Tuning a minibinder against a nucleotidyltransferase domain

The target is a nucleotidyltransferase domain-containing protein from the bacterial candidate phyla. Its binding site combines a helical face with neighboring strands and loops.

Target sequence, possibly one domain of the protein: MRTKITKDDGIRIAKELKKLFVKRGYPIKELRIFGSVSRDDTNPQSDIDIAVLCSPFLKTKHDENTQFLLDSKEVDLRIQTICLHPEDLDNKYFGLAQEIKKNGIKI

Starting 66-residue minibinder: MSEDEREVLETFRRFAPRIRRFLRRQPSRPAVRSLLASFRRSFEFMGFSPDQLRRVDRLLRRIASQ

Predicted starting complex, target first:
Amino acid sequence: MRTKITKDDGIRIAKELKKLFVKRGYPIKELRIFGSVSRDDTNPQSDIDIAVLCSPFLKTKHDENTQFLLDSKEVDLRIQTICLHPEDLDNKYFGLAQEIKKNGIKI
Amino acid sequence: MSEDEREVLETFRRFAPRIRRFLRRQPSRPAVRSLLASFRRSFEFMGFSPDQLRRVDRLLRRIASQ
């Protein structure tokens, strides 16, 4: 593990992840970085938190996120994904989705 | 067992062959640890209790050992 990841490192890595997902044919709408990397406030144990907004293409969001996590380890071991669908961004009671919508760094 | 836990366990049963293939192809233990840690963190975000986390962890370890 590297000792510290910068916001610029996180953006570069998330762009690589987006390219992989597009190459794999997933119906990606966008990726957003959130969490400590987006605030430039990381420590050596920090994940690169990436929201993956997609159209549904597997049986459940858990299936989709499991596929994303498996693929992400080909890019960087620090990546943590969260699969979102479009309706999640409109759900006012889904606090994490609202935070990502408001403050996430679009890739 | 909660509905969320049931769905996660079903996902892992469906993905068991893909998870095993990934683990067999990895050249090092850091990738294995990273994947297991990533799954655990996802379940913590979902609010899984310590008992739920232990049950899911046991399934993942069983998948990893095959």
């Amino acid at each position: 593990m590297r000792t510290k990841i910068t916001k610029d490192d996180g953006i570069r890595i998330a762009k690589e992840l987006k390219k992989l997902f597009v190459k794999r044919g997933y119906p990606i709408k966008e990726l957003r970085i959130f969490g400590s990397v987006s605030r430039d406030d990381t420590n050596p144990q920090s994940d690169i938190d990436i929201a993956v907004l997609c159209s549904p293409f597997l049986k459940t969001k858990h299936d989709e996120n499991t596929q994303f996590l498996l693929d992400s380890k080909e890019v960087d071991l620090r990546i943590q994904t969260i699969c979102l669908h479009p309706e999640d961004l409109d759900n006012k009671y889904f606090g994490l989705a609202q935070e990502i919508k408001k403050n996430g760094i679009k890739i | 067992m909660s509905e969320d836990e049931r769905e996660v366990l079903e996902t892992f049963r469906r993905f068991a062959p893909r998870i095993r293939r990934f683990l067999r192809r990895q050249p090092s233990r850091p990738a294995v640890r990273s994947l297991l840690a990533s799954f655990r963190r996802s379940f913590e975000f979902m609010g899984f209790s310590p008992d739920q986390l232990r049950r899911v962890d046991r399934l993942l370890r069983r998948i990893a050992s095959q």

Initially, the binder's first helix lays F15 against target D63, T66, Q67 and L70. Its second helix sets F39 against target T66 and L69, and pairs R41 with target D47 and D49. All structures and binding effects here are computational predictions rather than laboratory measurements. Each mutant is built on, and compared with, the best design so far, called the working design.

1. Do F15→L and L35→F make the binder bind better? No, predicted binding is far worse. Binder L15 keeps only target T66 from the patch the ring covered, while F35, in the second helix, loses target L69. Leucine may be too small here, though either mutation could be responsible.

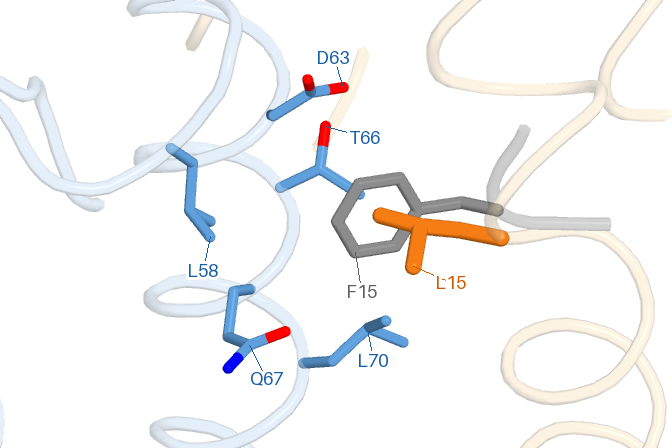
F15→L, with the old side chain gray, the new one orange, and target residues including D63, T66, Q67 and L70 blue. The close-ups each come from a single predicted structure, whose polar contacts are dashed; a bond that most other predictions lack is treated as absent in the text.

2. Do F15→H and S42→G weaken or strengthen the binder's grip? They weaken the predicted grip greatly. Binder H15 stays on its patch and hydrogen-bonds to target D63, but G42, in the second helix, loses serine's bond to target Q80. A polar ring probably suits the patch less well, and glycine may loosen the helix.

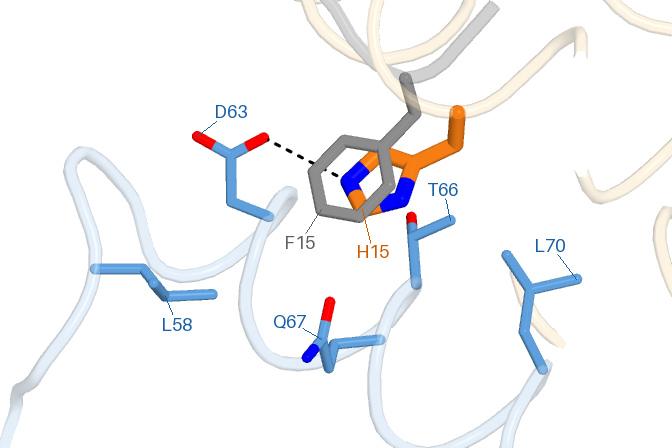
F15→H beside target D63, T66, Q67 and L70.

3. Is the mutant with F15→H and V32→T a poorer binder than the working design? Yes, it is predicted to be poorer. Binder H15 bonds to target D63 but leaves Q67 and L70. Binder position 32, in the second helix, has no stable contact before or after, making histidine the likelier cause.

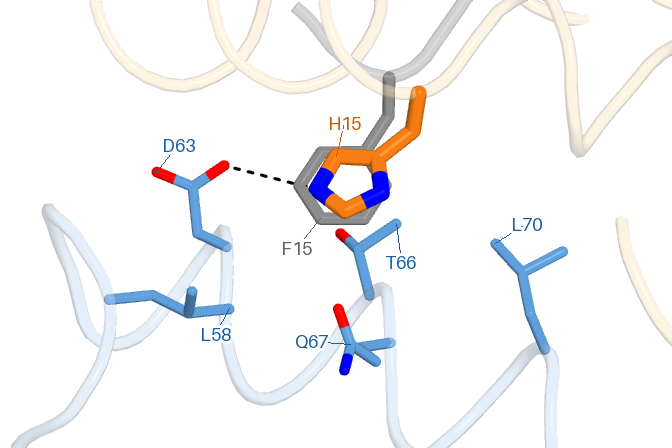
F15→H with target L58, D63, T66, Q67 and L70.

4. Should F22→I with R41→N be considered a downgrade? Yes, a predicted downgrade. Binder I22, in the first helix, keeps target L70 but loses K73. The short, neutral N41 gives up the salt bridges to target D47 and D49, which plausibly accounts for part of the loss.

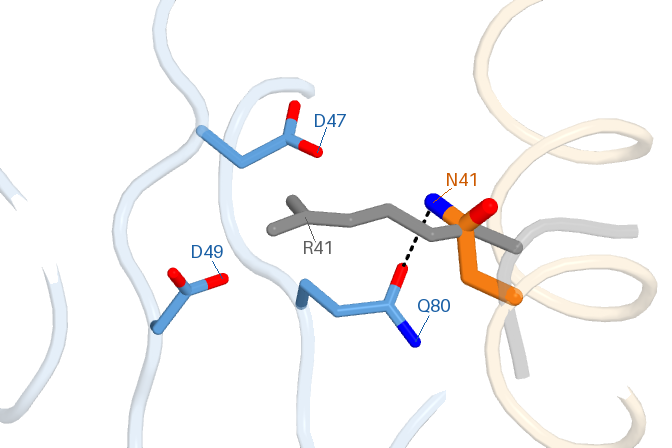
R41→N near target D47, D49 and Q80.

5. Would F15→Y and F39→K make binding worse or better? Far worse, by prediction. The binder cannot be placed reliably on the target, so there are no new contacts to interpret. Burying a charge where binder F39 met target T66 and L69 could be costly, as could tyrosine's added hydroxyl.

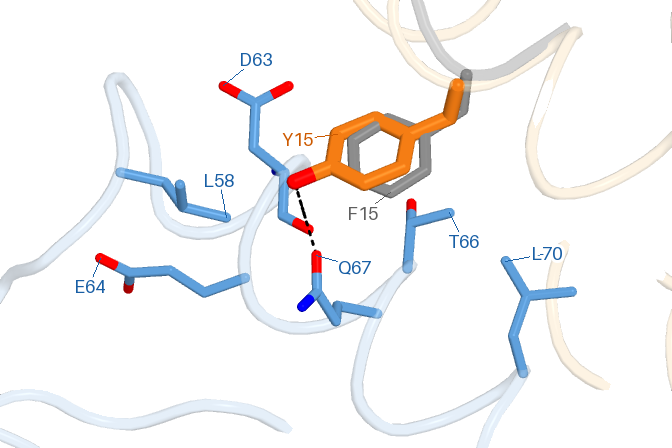
F15→Y among target D63, E64, T66, Q67 and L70.

6. Do R18→Q and F45→R give better affinity? Yes, predicted affinity improves, and this mutant becomes the working design. In the binder's first helix, Q18 gives up a hydrogen bond to target Q67. In the second, F45 had no lasting contact, whereas R45 rests on target F34 and forms a salt bridge with D49. That charge pairing is the likely gain, though it is not tested alone.

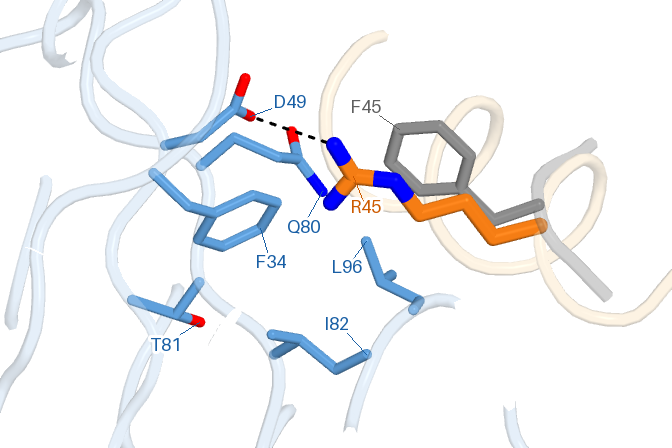
F45→R near target F34, D49, I82 and L96.

7. Do F15→H and L35→F improve binding? No, modelled binding falls sharply. Binder H15 loses target Q67, and nearby T11 loses its hydrogen bond to target D63. Binder F35 touches target L70 and K73 just as leucine did. Histidine again looks a poor substitute, although bulk at binder position 35 may contribute.

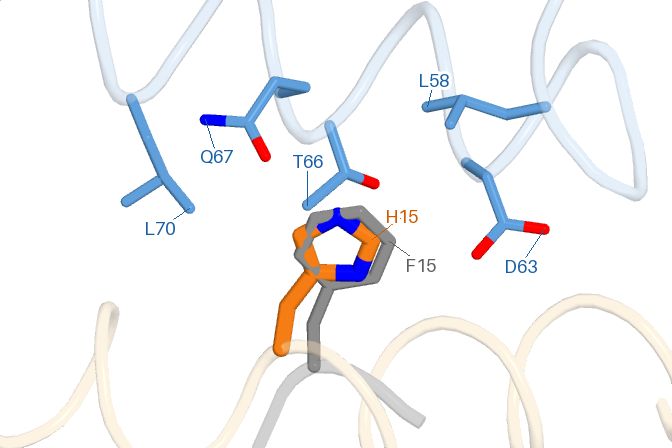
F15→H alongside target D63, T66, Q67 and L70.

8. Do E7→S and F39→Q loosen or tighten the grip? They are predicted to loosen it. Binder position 7, in the first helix, only grazes the target either way. Binder Q39 keeps target L69 but trades packing against T66 for a hydrogen bond, which may not repay the loss of a nonpolar surface.

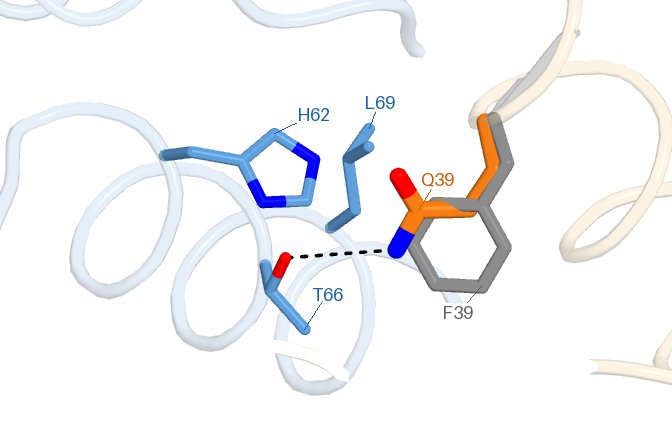
F39→Q beside target H62, T66 and L69.

9. Is the mutant with S42→N and F48→V a poorer binder? No, it is predicted to bind better, and both mutations are carried forward. Binder S42 bonded to target Q80, while N42 bonds to target N65 and the backbone of T81 and lies against L69. The longer amide seems to bridge the target's helix and strand. Binder V48, in a loop, merely brushes target H62, where phenylalanine had no regular contact.

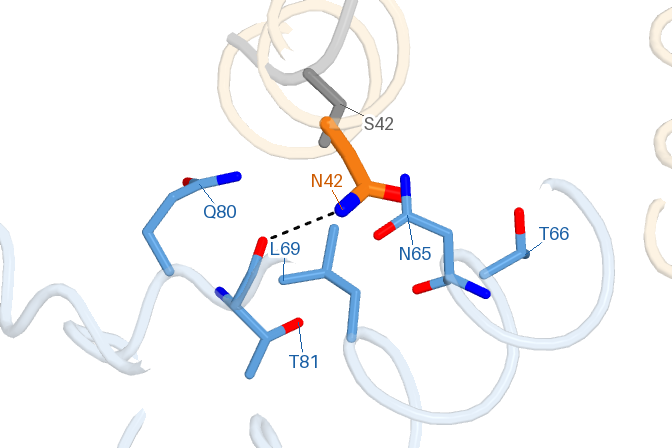
S42→N among target N65, L69, Q80 and T81.

10. Are R14→Y and L35→Y a step down from the working design? Yes, a computed step down. In the binder's first helix, Y14 loses arginine's salt bridge to target D63 and its contact with K59. Binder position 35 shifts from target K73 to L77. The missing charge pair is a plausible cause, as is the added bulk.

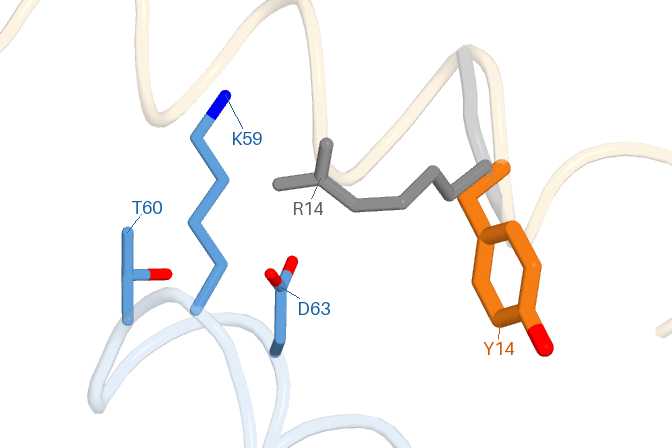
R14→Y near target K59, T60 and D63.

11. Would E7→V and F43→N leave binding worse or better? It is expected to be much worse. Binder V7 still touches target T60. In the second helix, N43 replaces the ring's packing against target H62 with a hydrogen bond, while binder D4 loses its own bond to that histidine. This suggests that target H62 benefits from an aromatic neighbor.

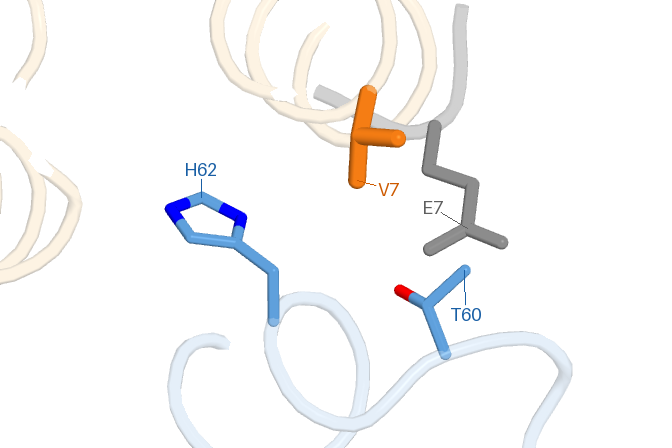
E7→V beside target T60 and H62.

12. Do Q18→E and F39→M raise affinity? No, predicted affinity is about equal, and neither is kept. Binder E18 still touches target L70 but brings a negative charge near D71. Binder M39 preserves the ring's contacts with target L69 and L70, suggesting that nonpolar character matters more here than aromaticity.

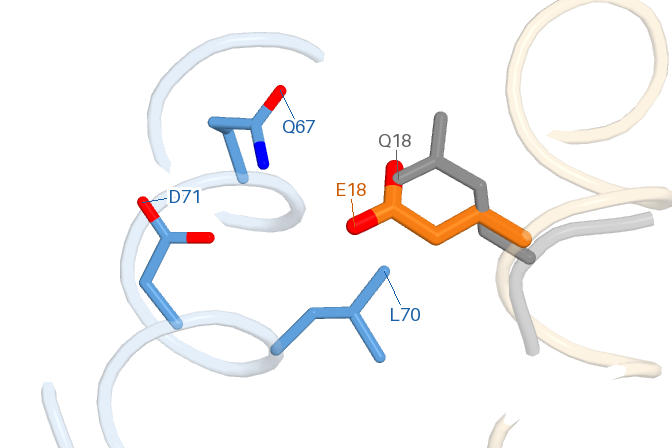
Q18→E near target Q67, L70 and D71.

13. Do F15→R and Q26→I help the binder bind? No, predicted binding drops steeply. Binder R15 gains a salt bridge to target D63 and a hydrogen bond to Q67 but loses L70, and binder T11 loses its bonds to target D63. Binder loop position 26 has no stable contact either way. Polar bonds apparently cannot replace phenylalanine's packing.

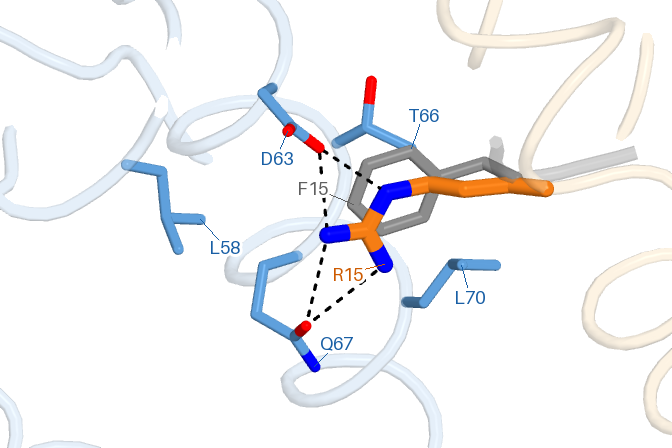
F15→R among target D63, T66, Q67 and L70.

14. Do L35→A and M46→Q weaken or strengthen the grip? They strengthen the modelled grip, and both enter the working design. Binder A35 lets go of target K73. Further along the second helix, M46 lay against target K61, H62, N65 and I82, whereas Q46 concentrates on H62 and N65 and hydrogen-bonds to both. Binder N42 also gains a bond to target Q80. An amide probably suits this polar spot, though the smaller alanine may help too.

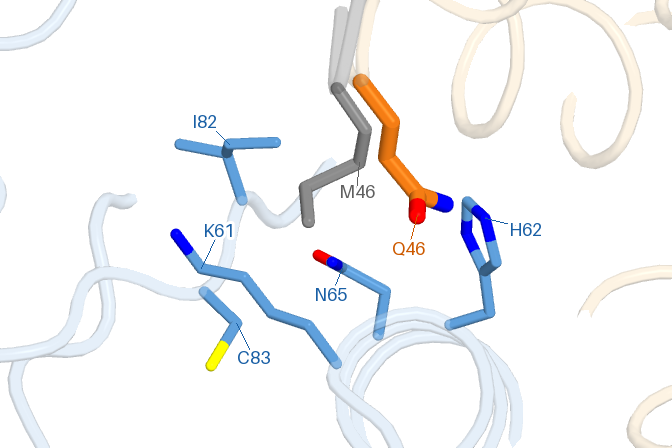
M46→Q beside target K61, H62, N65 and I82.

15. Is the mutant with E7→A and F22→L a poorer binder? No, it is predicted to be equivalent, and the working design stays. Binder A7 only skims target T60, where glutamate rested, and binder D4 loses its bond to target H62. Binder L22 keeps target K73 and swaps L77 for L70, apparently a fair nonpolar exchange.

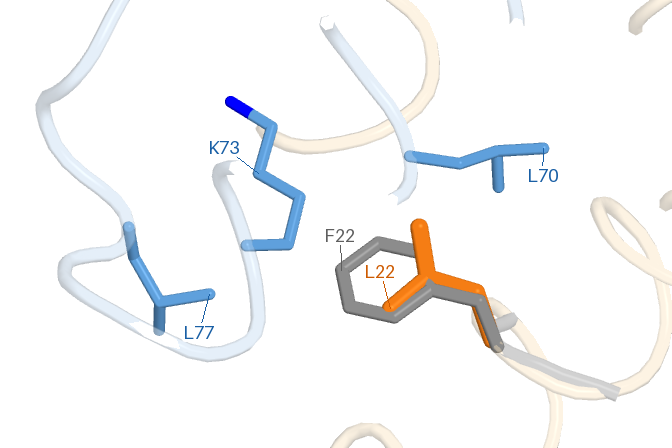
F22→L near target L70, K73 and L77.

16. Should L9→V with Q18→R count as a downgrade? No, it is a lateral move in predicted binding, and neither is kept. Binder position 9, in the first helix, stays out of the interface. Binder R18 keeps target L70 and adds a hydrogen bond to Q67 and a salt bridge to D71, while binder T11 loses target T66. The contacts do not explain why the new bonds bring no gain.

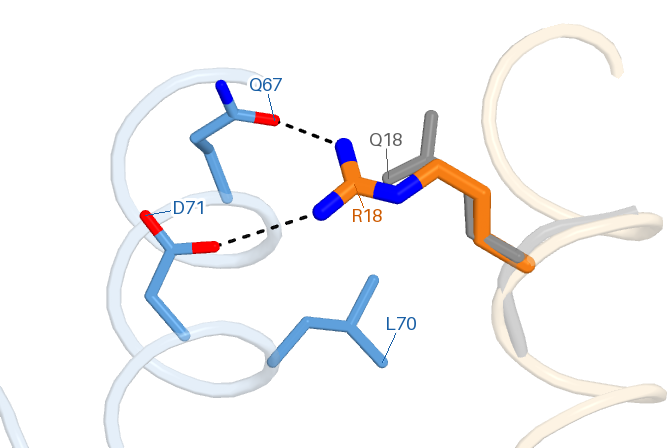
Q18→R beside target Q67, L70 and D71.

The best design overall is mutant 14, which is predicted to bind far better than the start and has a confidently modelled interface. It carries R18→Q, L35→A, S42→N, F45→R, M46→Q and F48→V.

Final sequence: MSEDEREVLETFRRFAPQIRRFLRRQPSRPAVRSALASFRRNFERQGVSPDQLRRVDRLLRRIASQ

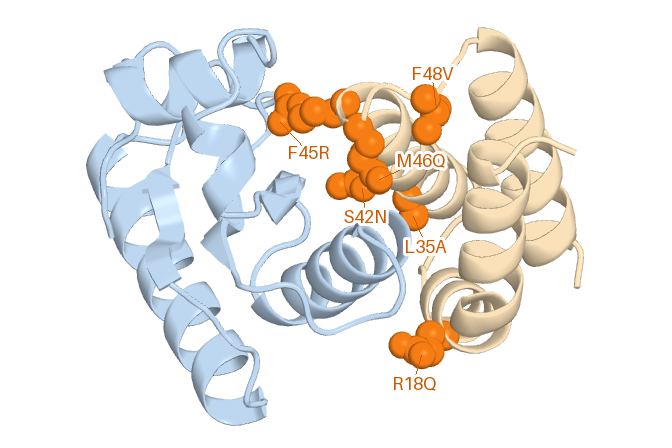
The final complex, with the target pale blue, the binder pale orange and side chains that differ from the start as orange spheres.

Because the mutations come in pairs, the preferences at single positions are inferences. Along the target's helix, the predictions favor nonpolar packing: phenylalanine at binder position 15 over target T66 and L70, phenylalanine or methionine at 39 against target L69 and L70, and phenylalanine at 43 beside target H62. Binder position 22 appears to accept phenylalanine or leucine.

Around that core, they favor arginines at binder positions 14, 41 and 45, facing target D63, D47 and D49 respectively. They also favor amides, with binder N42 reaching target Q80 and T81, and binder Q46 reaching target H62 and N65. Binder position 18 is tolerant, and 35 can be small. The predictions argue against aromatic bulk at binder position 35, removing the arginines at 14 or 41, replacing F15, and putting polar side chains at 39 or 43, even when they offer a new hydrogen bond.